User: How does this starting antibody Fv sit on its target, a bacterial methylated-DNA--protein-cysteine methyltransferase?

Target: MFRSKKIQTPLGEMLAIKSEKGLCMLEFFDGKSTEKQLKEIENLGEILEKDDEILNRLETELNNYFKGNLKEFTIPLDLIGTDFQKKVWNELIKIPFGETRSYKDQSIAVGDLLAIRAVANANGKNKIAIVVPCHRVIGSDGSLTGYAGGKKRKQFLLELESKQLNLF

Starting design: VH: EVQLVESGGGLVQPGGSLRLSCAASGFTFDNYPMNWVRQAPGKGLEWVGFINMEVFGGTTEYSTSVKGRFTISRDNSKNTLYLQMNSLRAEDTAVYYCARQFPMGLLDFWGQGTLVTVSS VL: DIQMTQSPSSLSASVGDRVTITCRASSSVDDVHWYQQKPGKAPKLLIYDTDKLASGVPSRFSGSGSGTDYTLTISSLQPEDFATYYCQQDDSYPYTFGQGTKLEIK

Structure prediction before any mutation:
């Protein structure tokens, strides 16, 4: 049994989906992977758009994040994917607010320098935007390609986090 | 439902001043950059300027045609956008629209506009 | 400033026609947005980020392009599509619009 909520953000409307264990999807409605990821969740069970305490708390945390008042999310997560994908996504979660990592450094952190392409692919299949911070992984040259929500959104998130490092 | 309602338009003499307001409702006003766009009678759209979210310091940008004469401000506690227009000229005659900015300059919701006529 | 030039400035067409409006930027931009404006009304967002339809926009509208050259296409013109269309860039300040394309019924 899954529950969903539509959440308005400065970057557009997002679809949030949780299981009994926690948040398993958070994506922009116009993201290039969103339809496919939604279908993957639908294949696992019925999704009901219904009021939910965890999804309401997510909305509050997202609002605080976009105001610069939250640097760490506390929402319980249910990472749905292969063991390798979960390993990559768990390493993403370790990247602090306002910091970035290259795809090469992400591969080192995952423990497999030679699997850069596989790590980048798993990174791009992240279903939980913002909370699992795949936007914090960038090219070694600073390029912002590879974000499912688009280059403009990735740039916004990085700028938001960078600006907050200069606050009290 | 998102609503943007402009007010304060009217007839003003060249060299005069006028202040426009835009009342916003149906969304979290603080989370959006806000824009002014104008349209002279029978002409196309001209971007006037914008004011950013408070998290980005509330910075403003202006078109060259109005810079130094117009000032955009916002009052987030009243969900209101303002345009202070000084040293008005005949070419400032236009319908002035308030518009909400979705990230990076897309204007996804517009008000109905308010007419400013600068004439002797 | 990035200049946006629309072609044609006006267009006369019949219901059912395929219509193409072009927008050229004076320097390369990442994306273009399209707005529809009917007489006496405010502009409405039609297409954003070059090819994404705004909510409630019929599928007969489509957009394409890259770099400096962008197009708006209406695949089968309907009576409610007679309006003025504007493209817009948001790559740099000042944001700029094309001069508009007025679409009239033949």
């Amino acid at each position: 049994m899954f529950r969903s909520k539509k959440i308005q953000t400065p970057l557009g409307e997002m679809l949030a989906i949780k299981s009994e264990k926690g948040l398993c999807m958070l994506e922009f409605f116009d993201g290039k992977s969103t339809e496919k990821q939604l279908k993957e969740i639908e294949n696992l069970g019925e999704i009901l758009e219904k009021d939910d305490e965890i999804l309401n708390r997510l909305e509050t945390e997202l609002n605080n994040y976009f105001k610069g008042n939250l640097k760490e999310f506390t929402i319980p997560l249910d990472l749905i994917g292969t063991d390798f994908q979960k390993k990559v996504w768990n390493e993403l979660i370790k990247i602090p607010f306002g910091e970035t990592r290259s795809y090469k450094d992400q591969s080192i952190a995952v423990g497999d320098l030679l699997a850069i392409r596989a790590v980048a692919n798993a990174n791009g299949k992240n279903k939980i935007a913002i909370v699992v911070p795949c936007h914090r992984v960038i090219g070694s040259d600073g390029s912002l390609t590879g974000y499912a929500g688009g280059k403009k959104r990735k740039q916004f998130l990085l700028e938001l986090e960078s600006k907050q490092l200069n606050l009290f | 439902e998102v609503q943007l309602v402009e007010s304060g338009g009217g007839l003003v003499q060249p060299g005069g001043s006028l202040r426009l307001s835009c009342a916003a409702s149906g969304f979290t006003f603080d989370n959006y950059p806000m824009n002014w766009v104008r349209q002279a009678p029978g002409k196309g759209l001209e971007w006037v300027g914008f004011i950013n979210m408070e998290v980005f310091g509330g910075t403003t940008e202006y078109s060259t045609s109005v810079k130094g004469r117009f000032t955009i401000s916002r009052d987030n506690s009243k969900n209101t956008l303002y345009l202070q227009m000084n040293s008005l000229r005949a070419e400032d005659t236009a319908v002035y629209y308030c518009a909400r900015q979705f990230p990076m300059g897309l204007l996804d919701f517009w008000g109905q506009g308010t007419l400013v006529t600068v004439s002797s | 400033d990035i200049q946006m030039t629309q072609s044609p400035s006006s267009l006369s067409a019949s219901v059912g026609d395929r219509v193409t409006i072009t927008c050229r930027a004076s320097s390369s931009v990442d994306d273009v947005h399209w707005y529809q404006q009917k007489p006496g009304k405010a502009p409405k967002l039609l297409i954003y980020d070059t090819d994404k339809l705004a909510s409630g926009v019929p599928s007969r509208f489509s957009g394409s392009g890259s770099g400096t050259d962008y197009t708006l296409t209406i695949s089968s013109l309907q009576p409610e599509d007679f309006a003025t269309y504007y493209c817009q860039q948001d790559d740099s300040y000042p944001y700029t619009f094309g001069q508009g394309t007025k679409l009239e019924i033949k």

Expert: With each chain numbered sequentially, the heavy chain (HC) covers the target's Thr9 to Gly12 loop using CDR-H1 and CDR-H3, while CDR-H2 lies against the helix bearing Phe156 and Leu160. The light chain (LC) adds salt bridges to target Lys151 and Lys152 and a hydrogen bond to target Asp30. All structures here are predicted, and the binding outcomes are computed from them rather than measured.

User: What happens with HC Phe56Tyr, HC Phe102Trp and LC His33Phe?

Expert: HC Phe56 rests on target Phe156, Glu159, Leu160 and Lys163, HC Phe102 covers Leu11 and Gly12, and LC His33 grazes Lys152. The modelled interface deteriorates sharply. No reliable binding pose emerges, and this round cannot separate the three mutations.

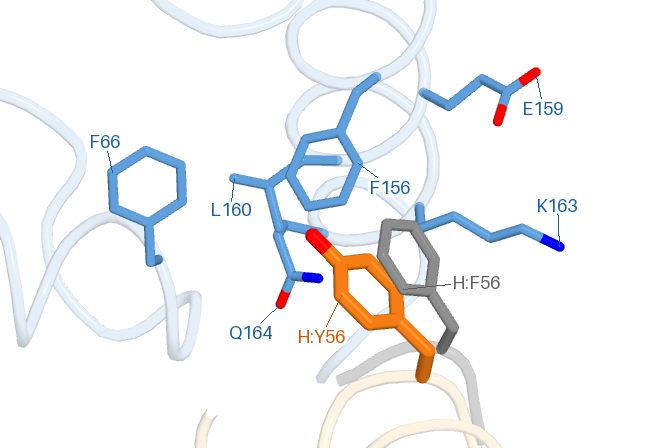
HC Phe56Tyr is overlaid on the earlier pose near Phe156 and Leu160, with the old side chain gray, the new one orange and target residues blue. Dashes in these pictures mark polar contacts in a single prediction; the text follows the consensus of the predictions, so the two can differ.

User: And HC Asn31Ser, HC Met104Asp and LC Asp31Leu?

Expert: HC Asn31 touches target Pro10, while HC Met104 leans on Lys152, which LC Asp31 only brushes. The combination is predicted to destabilize the complex greatly. The antibody has no dependable placement, so contacts cannot explain why.

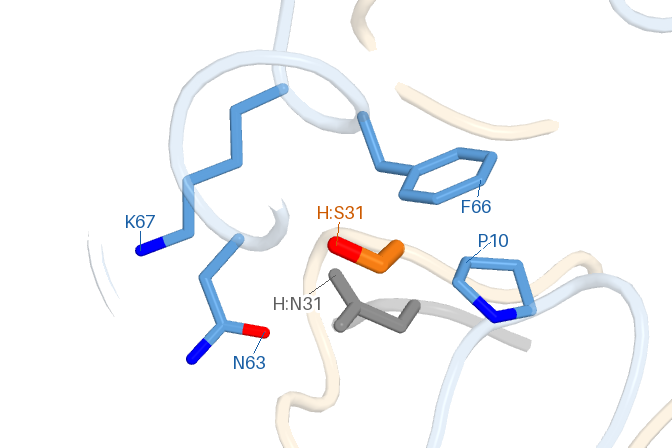
HC Asn31Ser is shown near target Pro10, Asn63 and Phe66.

User: What about LC Asp90Arg alone?

Expert: The aspartate forms a salt bridge with target Lys152. Reversing its charge is computed to be highly unfavorable. No convincing pose remains, probably because attraction to the lysine becomes repulsion.

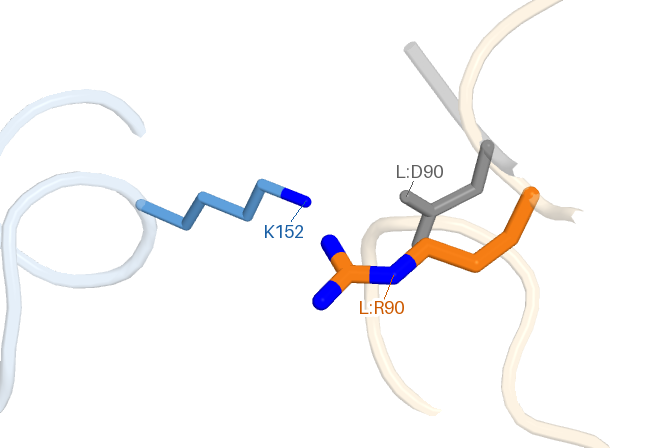
LC Asp90Arg appears beside target Lys152.

User: And HC Phe56Tyr by itself?

Expert: The phenylalanine lies against target Phe156, Glu159, Leu160 and Lys163. Adding a hydroxyl is predicted to be very harmful, so the starting design remains the running best. The pose becomes uncertain, suggesting that this patch lacks room or a partner for a buried polar group.

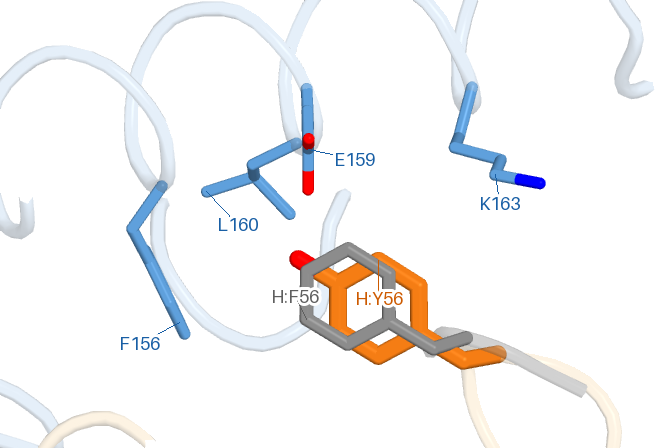
HC Phe56Tyr is overlaid on the earlier pose among target Phe156, Glu159, Leu160 and Lys163.

User: What does HC Pro103Ala do?

Expert: The proline sits against target Leu11. With alanine the modelled interface improves, making this the running best. HC Ala103 forms a backbone-to-backbone hydrogen bond with target Pro10, plausibly through the amide hydrogen that proline lacks. Elsewhere, HC Asn31 gains contact with target Phe66, and HC Val55 loses Leu160.

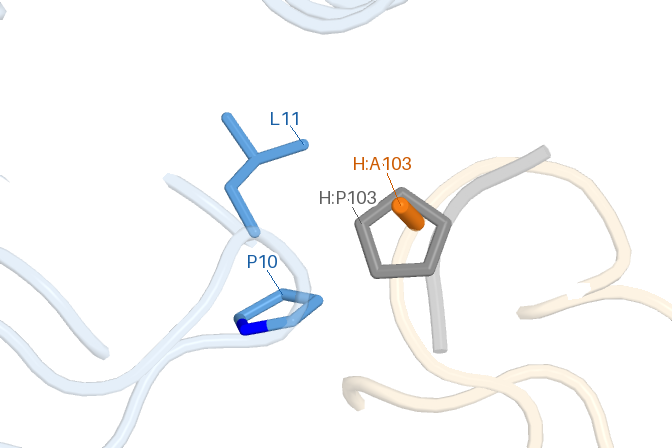
HC Pro103Ala is shown with target Pro10 and Leu11.

User: How about HC Asn31Gly, Arg100Gln and Phe102Asn?

Expert: HC Asn31 now hydrogen-bonds to the target's Asn63 backbone and touches Phe66. HC Arg100 skims Gln8, and HC Phe102 covers Leu11 and Gly12. Together the mutations are computed to be strongly unfavorable and are dropped. No trustworthy pose results, perhaps because packing is removed at several places at once.

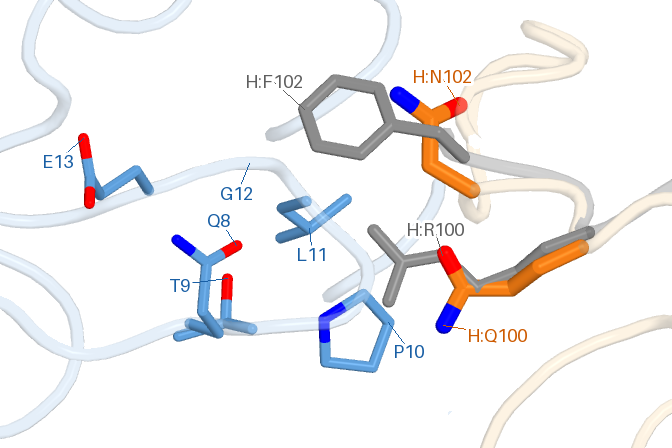
HC Phe102Asn and Arg100Gln appear along target Gln8 to Glu13.

User: What comes of HC Asn31Ile with LC Asp31Asn?

Expert: HC Asn31 meets target Asn63 and Phe66, and LC Asp31 just reaches Lys152. The pair is predicted to stabilize the complex and is carried forward. HC Ile31 nestles among target Pro10, Asn63, Phe66 and Lys67, while LC Asn31 stays marginal and LC Asp49 loses its salt bridge to Lys152. Broader hydrophobic packing may explain the gain, though neither mutation is tested alone.

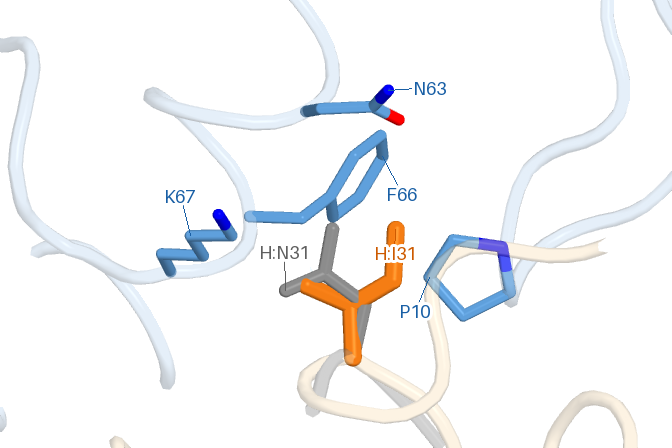
HC Asn31Ile is shown among target Pro10, Asn63, Phe66 and Lys67.

User: And HC Phe102Leu?

Expert: The ring currently spans target Pro10, Leu11 and Gly12. Leucine is predicted to be helpful and joins the running best. It touches only Pro10, so the contacts do not explain the gain; a smaller hydrophobic group may simply fit the loop more easily.

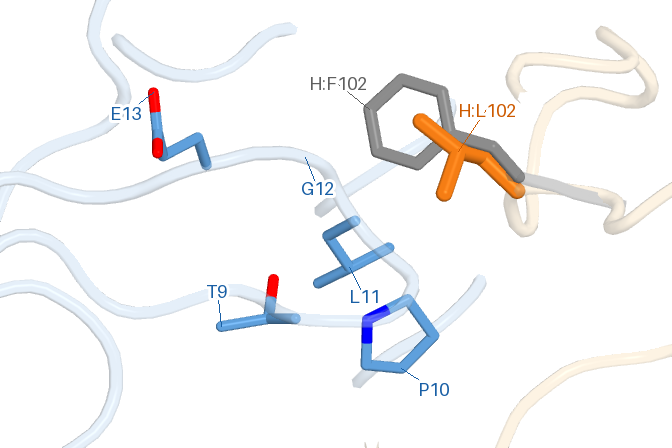
HC Phe102Leu appears beside target Pro10, Leu11 and Gly12.

User: What about HC Ile31Pro?

Expert: The isoleucine contacts target Pro10, Asn63, Phe66 and Lys67. The modelled interface deteriorates, so isoleucine stays. Proline keeps all but Asn63, and HC Val55 slips off target Lys67, possibly because the constrained backbone shifts how the loops sit.

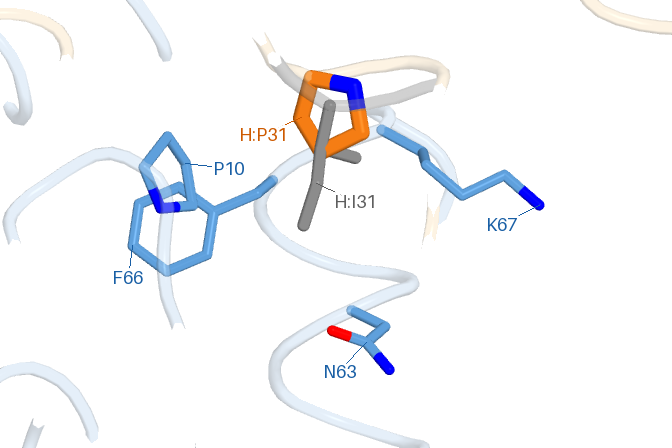
HC Ile31Pro is shown with target Pro10, Asn63, Phe66 and Lys67.

User: How do HC Tyr32Phe and LC Lys52Arg fare?

Expert: HC Tyr32 lies on target Thr9 and Pro10 and hydrogen-bonds to the Thr9 backbone, while LC Lys52 touches target Asp30. The pair is predicted to be harmless but offers no clear gain, and is not kept. Phenylalanine retains the packing without the bond, and arginine adds a salt bridge and a hydrogen bond to target Asp30. The loss and gain may cancel.

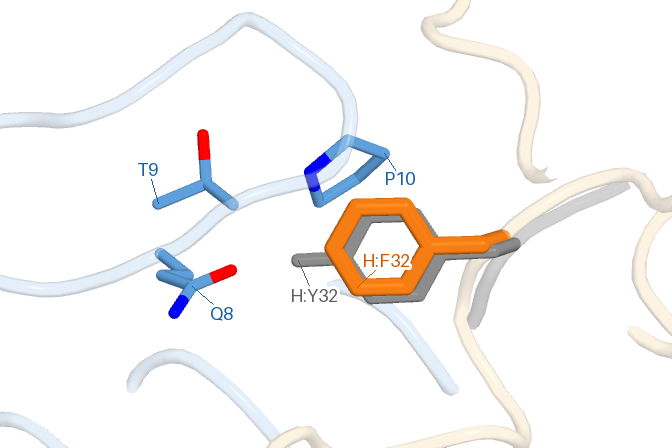
HC Tyr32Phe appears near target Gln8, Thr9 and Pro10.

User: And LC Lys52Thr?

Expert: The lysine rests against target Asp30. The modelled interface is essentially unchanged, and the running best stands. Threonine hardly reaches that aspartate, suggesting that the contact contributes little.

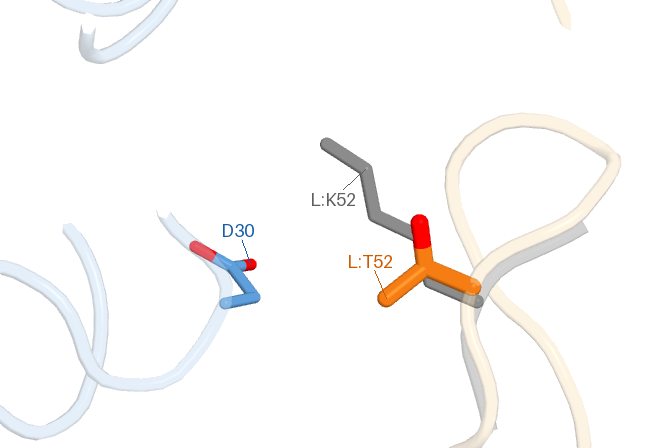
LC Lys52Thr is shown beside target Asp30.

User: What happens with HC Gly26His, HC Ile31Phe and LC Asp90Ser?

Expert: HC Gly26 grazes target Gln8, HC Ile31 occupies the patch around Pro10 and Phe66, and LC Asp90 pairs with Lys152. This round is computed to be unfavorable and is set aside. Histidine finds no lasting contact, phenylalanine misses Phe66, and serine trades the salt bridge for a backbone hydrogen bond. HC Thr28 and HC Asp30 also lose target Asn63 and Lys67, respectively. Any of these losses could contribute.

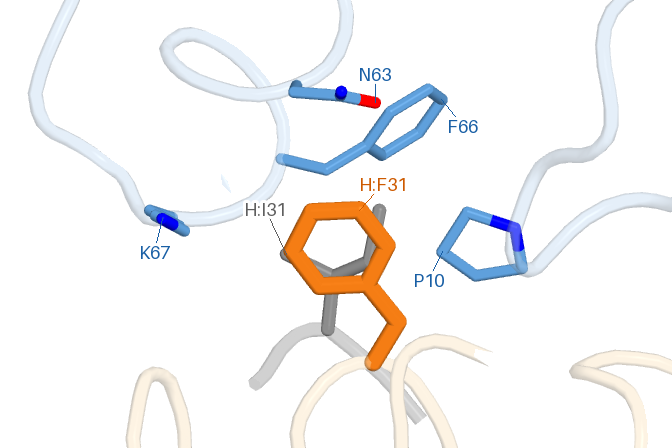
HC Ile31Phe appears among target Pro10, Asn63, Phe66 and Lys67.

User: How about HC Thr28Ile, HC Asp30Ser and LC Asp91Lys?

Expert: HC Thr28 hydrogen-bonds to target Asn63, HC Asp30 leans on Lys67, and LC Asp91 has no persistent partner. The modelled interface improves, and all three enter the running best. The new HC residues only brush the target and LC Lys91 remains unengaged, but LC Asn31 gains a hydrogen bond to target Lys152. The benefit may be indirect and cannot be assigned to one mutation.

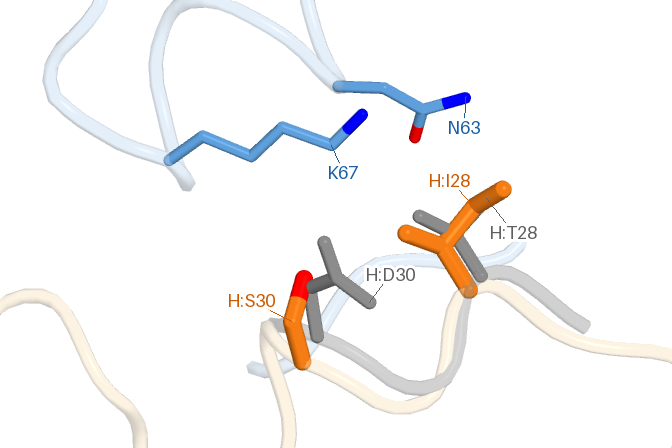
HC Thr28Ile and Asp30Ser are shown near target Asn63 and Lys67.

User: What does HC Ile31Tyr do?

Expert: The isoleucine now touches target Pro10, Phe66 and Lys67. Tyrosine is predicted to destabilize the complex severely and is not retained. It reaches Thr9 and hydrogen-bonds to Asn63 but leaves Phe66. HC Met53 gains target Pro10, while HC Leu102 loses it and HC Arg100 loses its bond to Gln8. The bulky ring probably displaces neighboring contacts.

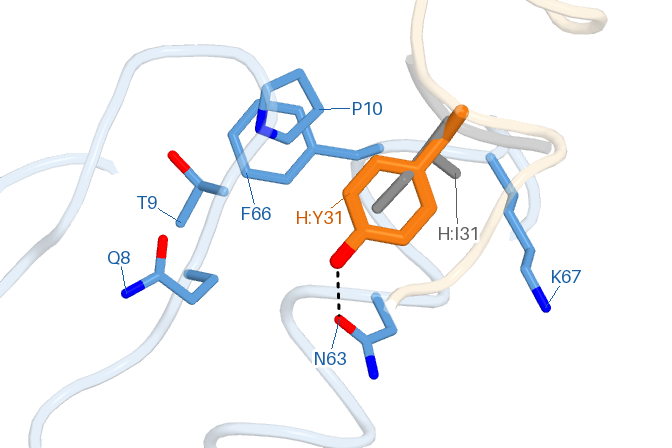
HC Ile31Tyr appears with target Thr9, Pro10, Asn63 and Phe66.

User: And HC Gly26Asp with HC Val55Pro?

Expert: HC Gly26 makes a backbone hydrogen bond to target Gln8, and HC Val55 contacts Lys67, Leu160 and Gln164. The pair is predicted to be very harmful, leaving the running best in place. No credible pose emerges; either replacing glycine or introducing proline could distort a loop.

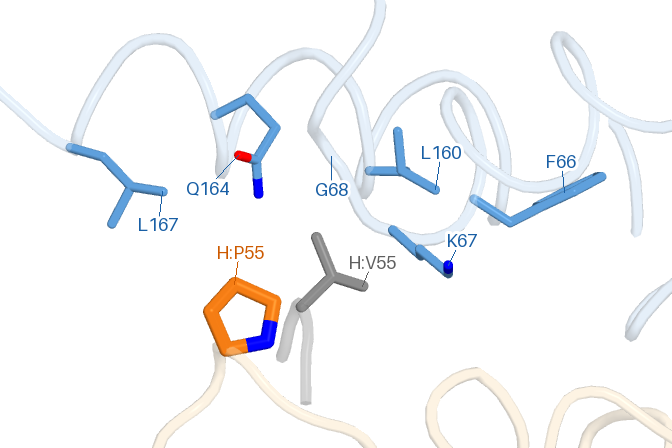
HC Val55Pro is overlaid on the earlier pose near target Lys67, Leu160 and Gln164.

User: Which design is best overall?

Expert: It carries HC Thr28Ile, Asp30Ser, Asn31Ile, Phe102Leu and Pro103Ala, plus LC Asp31Asn and Asp91Lys. Its interface is confidently modelled and computed to be far more favorable than the starting one.

Final design: VH: EVQLVESGGGLVQPGGSLRLSCAASGFIFSIYPMNWVRQAPGKGLEWVGFINMEVFGGTTEYSTSVKGRFTISRDNSKNTLYLQMNSLRAEDTAVYYCARQLAMGLLDFWGQGTLVTVSS VL: DIQMTQSPSSLSASVGDRVTITCRASSSVDNVHWYQQKPGKAPKLLIYDTDKLASGVPSRFSGSGSGTDYTLTISSLQPEDFATYYCQQDKSYPYTFGQGTKLEIK

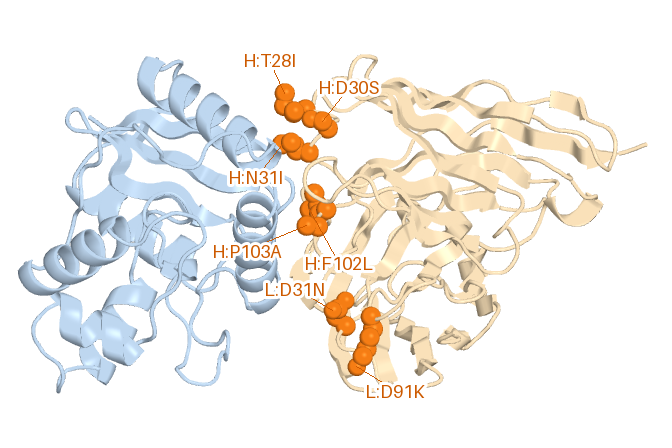
The final complex shows the target in pale blue and the binder in pale orange, with mutated side chains as orange spheres.

User: What does this target want from a binder?

Expert: The predictions favor medium-sized aliphatic side chains around target Pro10: isoleucine at HC 31, which also reaches Phe66 and Lys67, and leucine at HC 102. Alanine at HC 103 offers a backbone hydrogen bond to Pro10, while HC Gly26, Arg100 and Tyr32 bond to target Gln8 or Thr9.

Along the target helix from Lys152 to Gln164, the favored surface is hydrophobic, with HC Phe56 joined by HC Met53, Val55 and Met104. Target Lys152 suits acidic partners, notably LC Asp90, alongside LC Asp49, whose salt bridge is present again. LC 52 appears tolerant.

The predictions argue against tyrosine at HC 56, positive charge at LC 90, and proline, tyrosine or possibly phenylalanine at HC 31.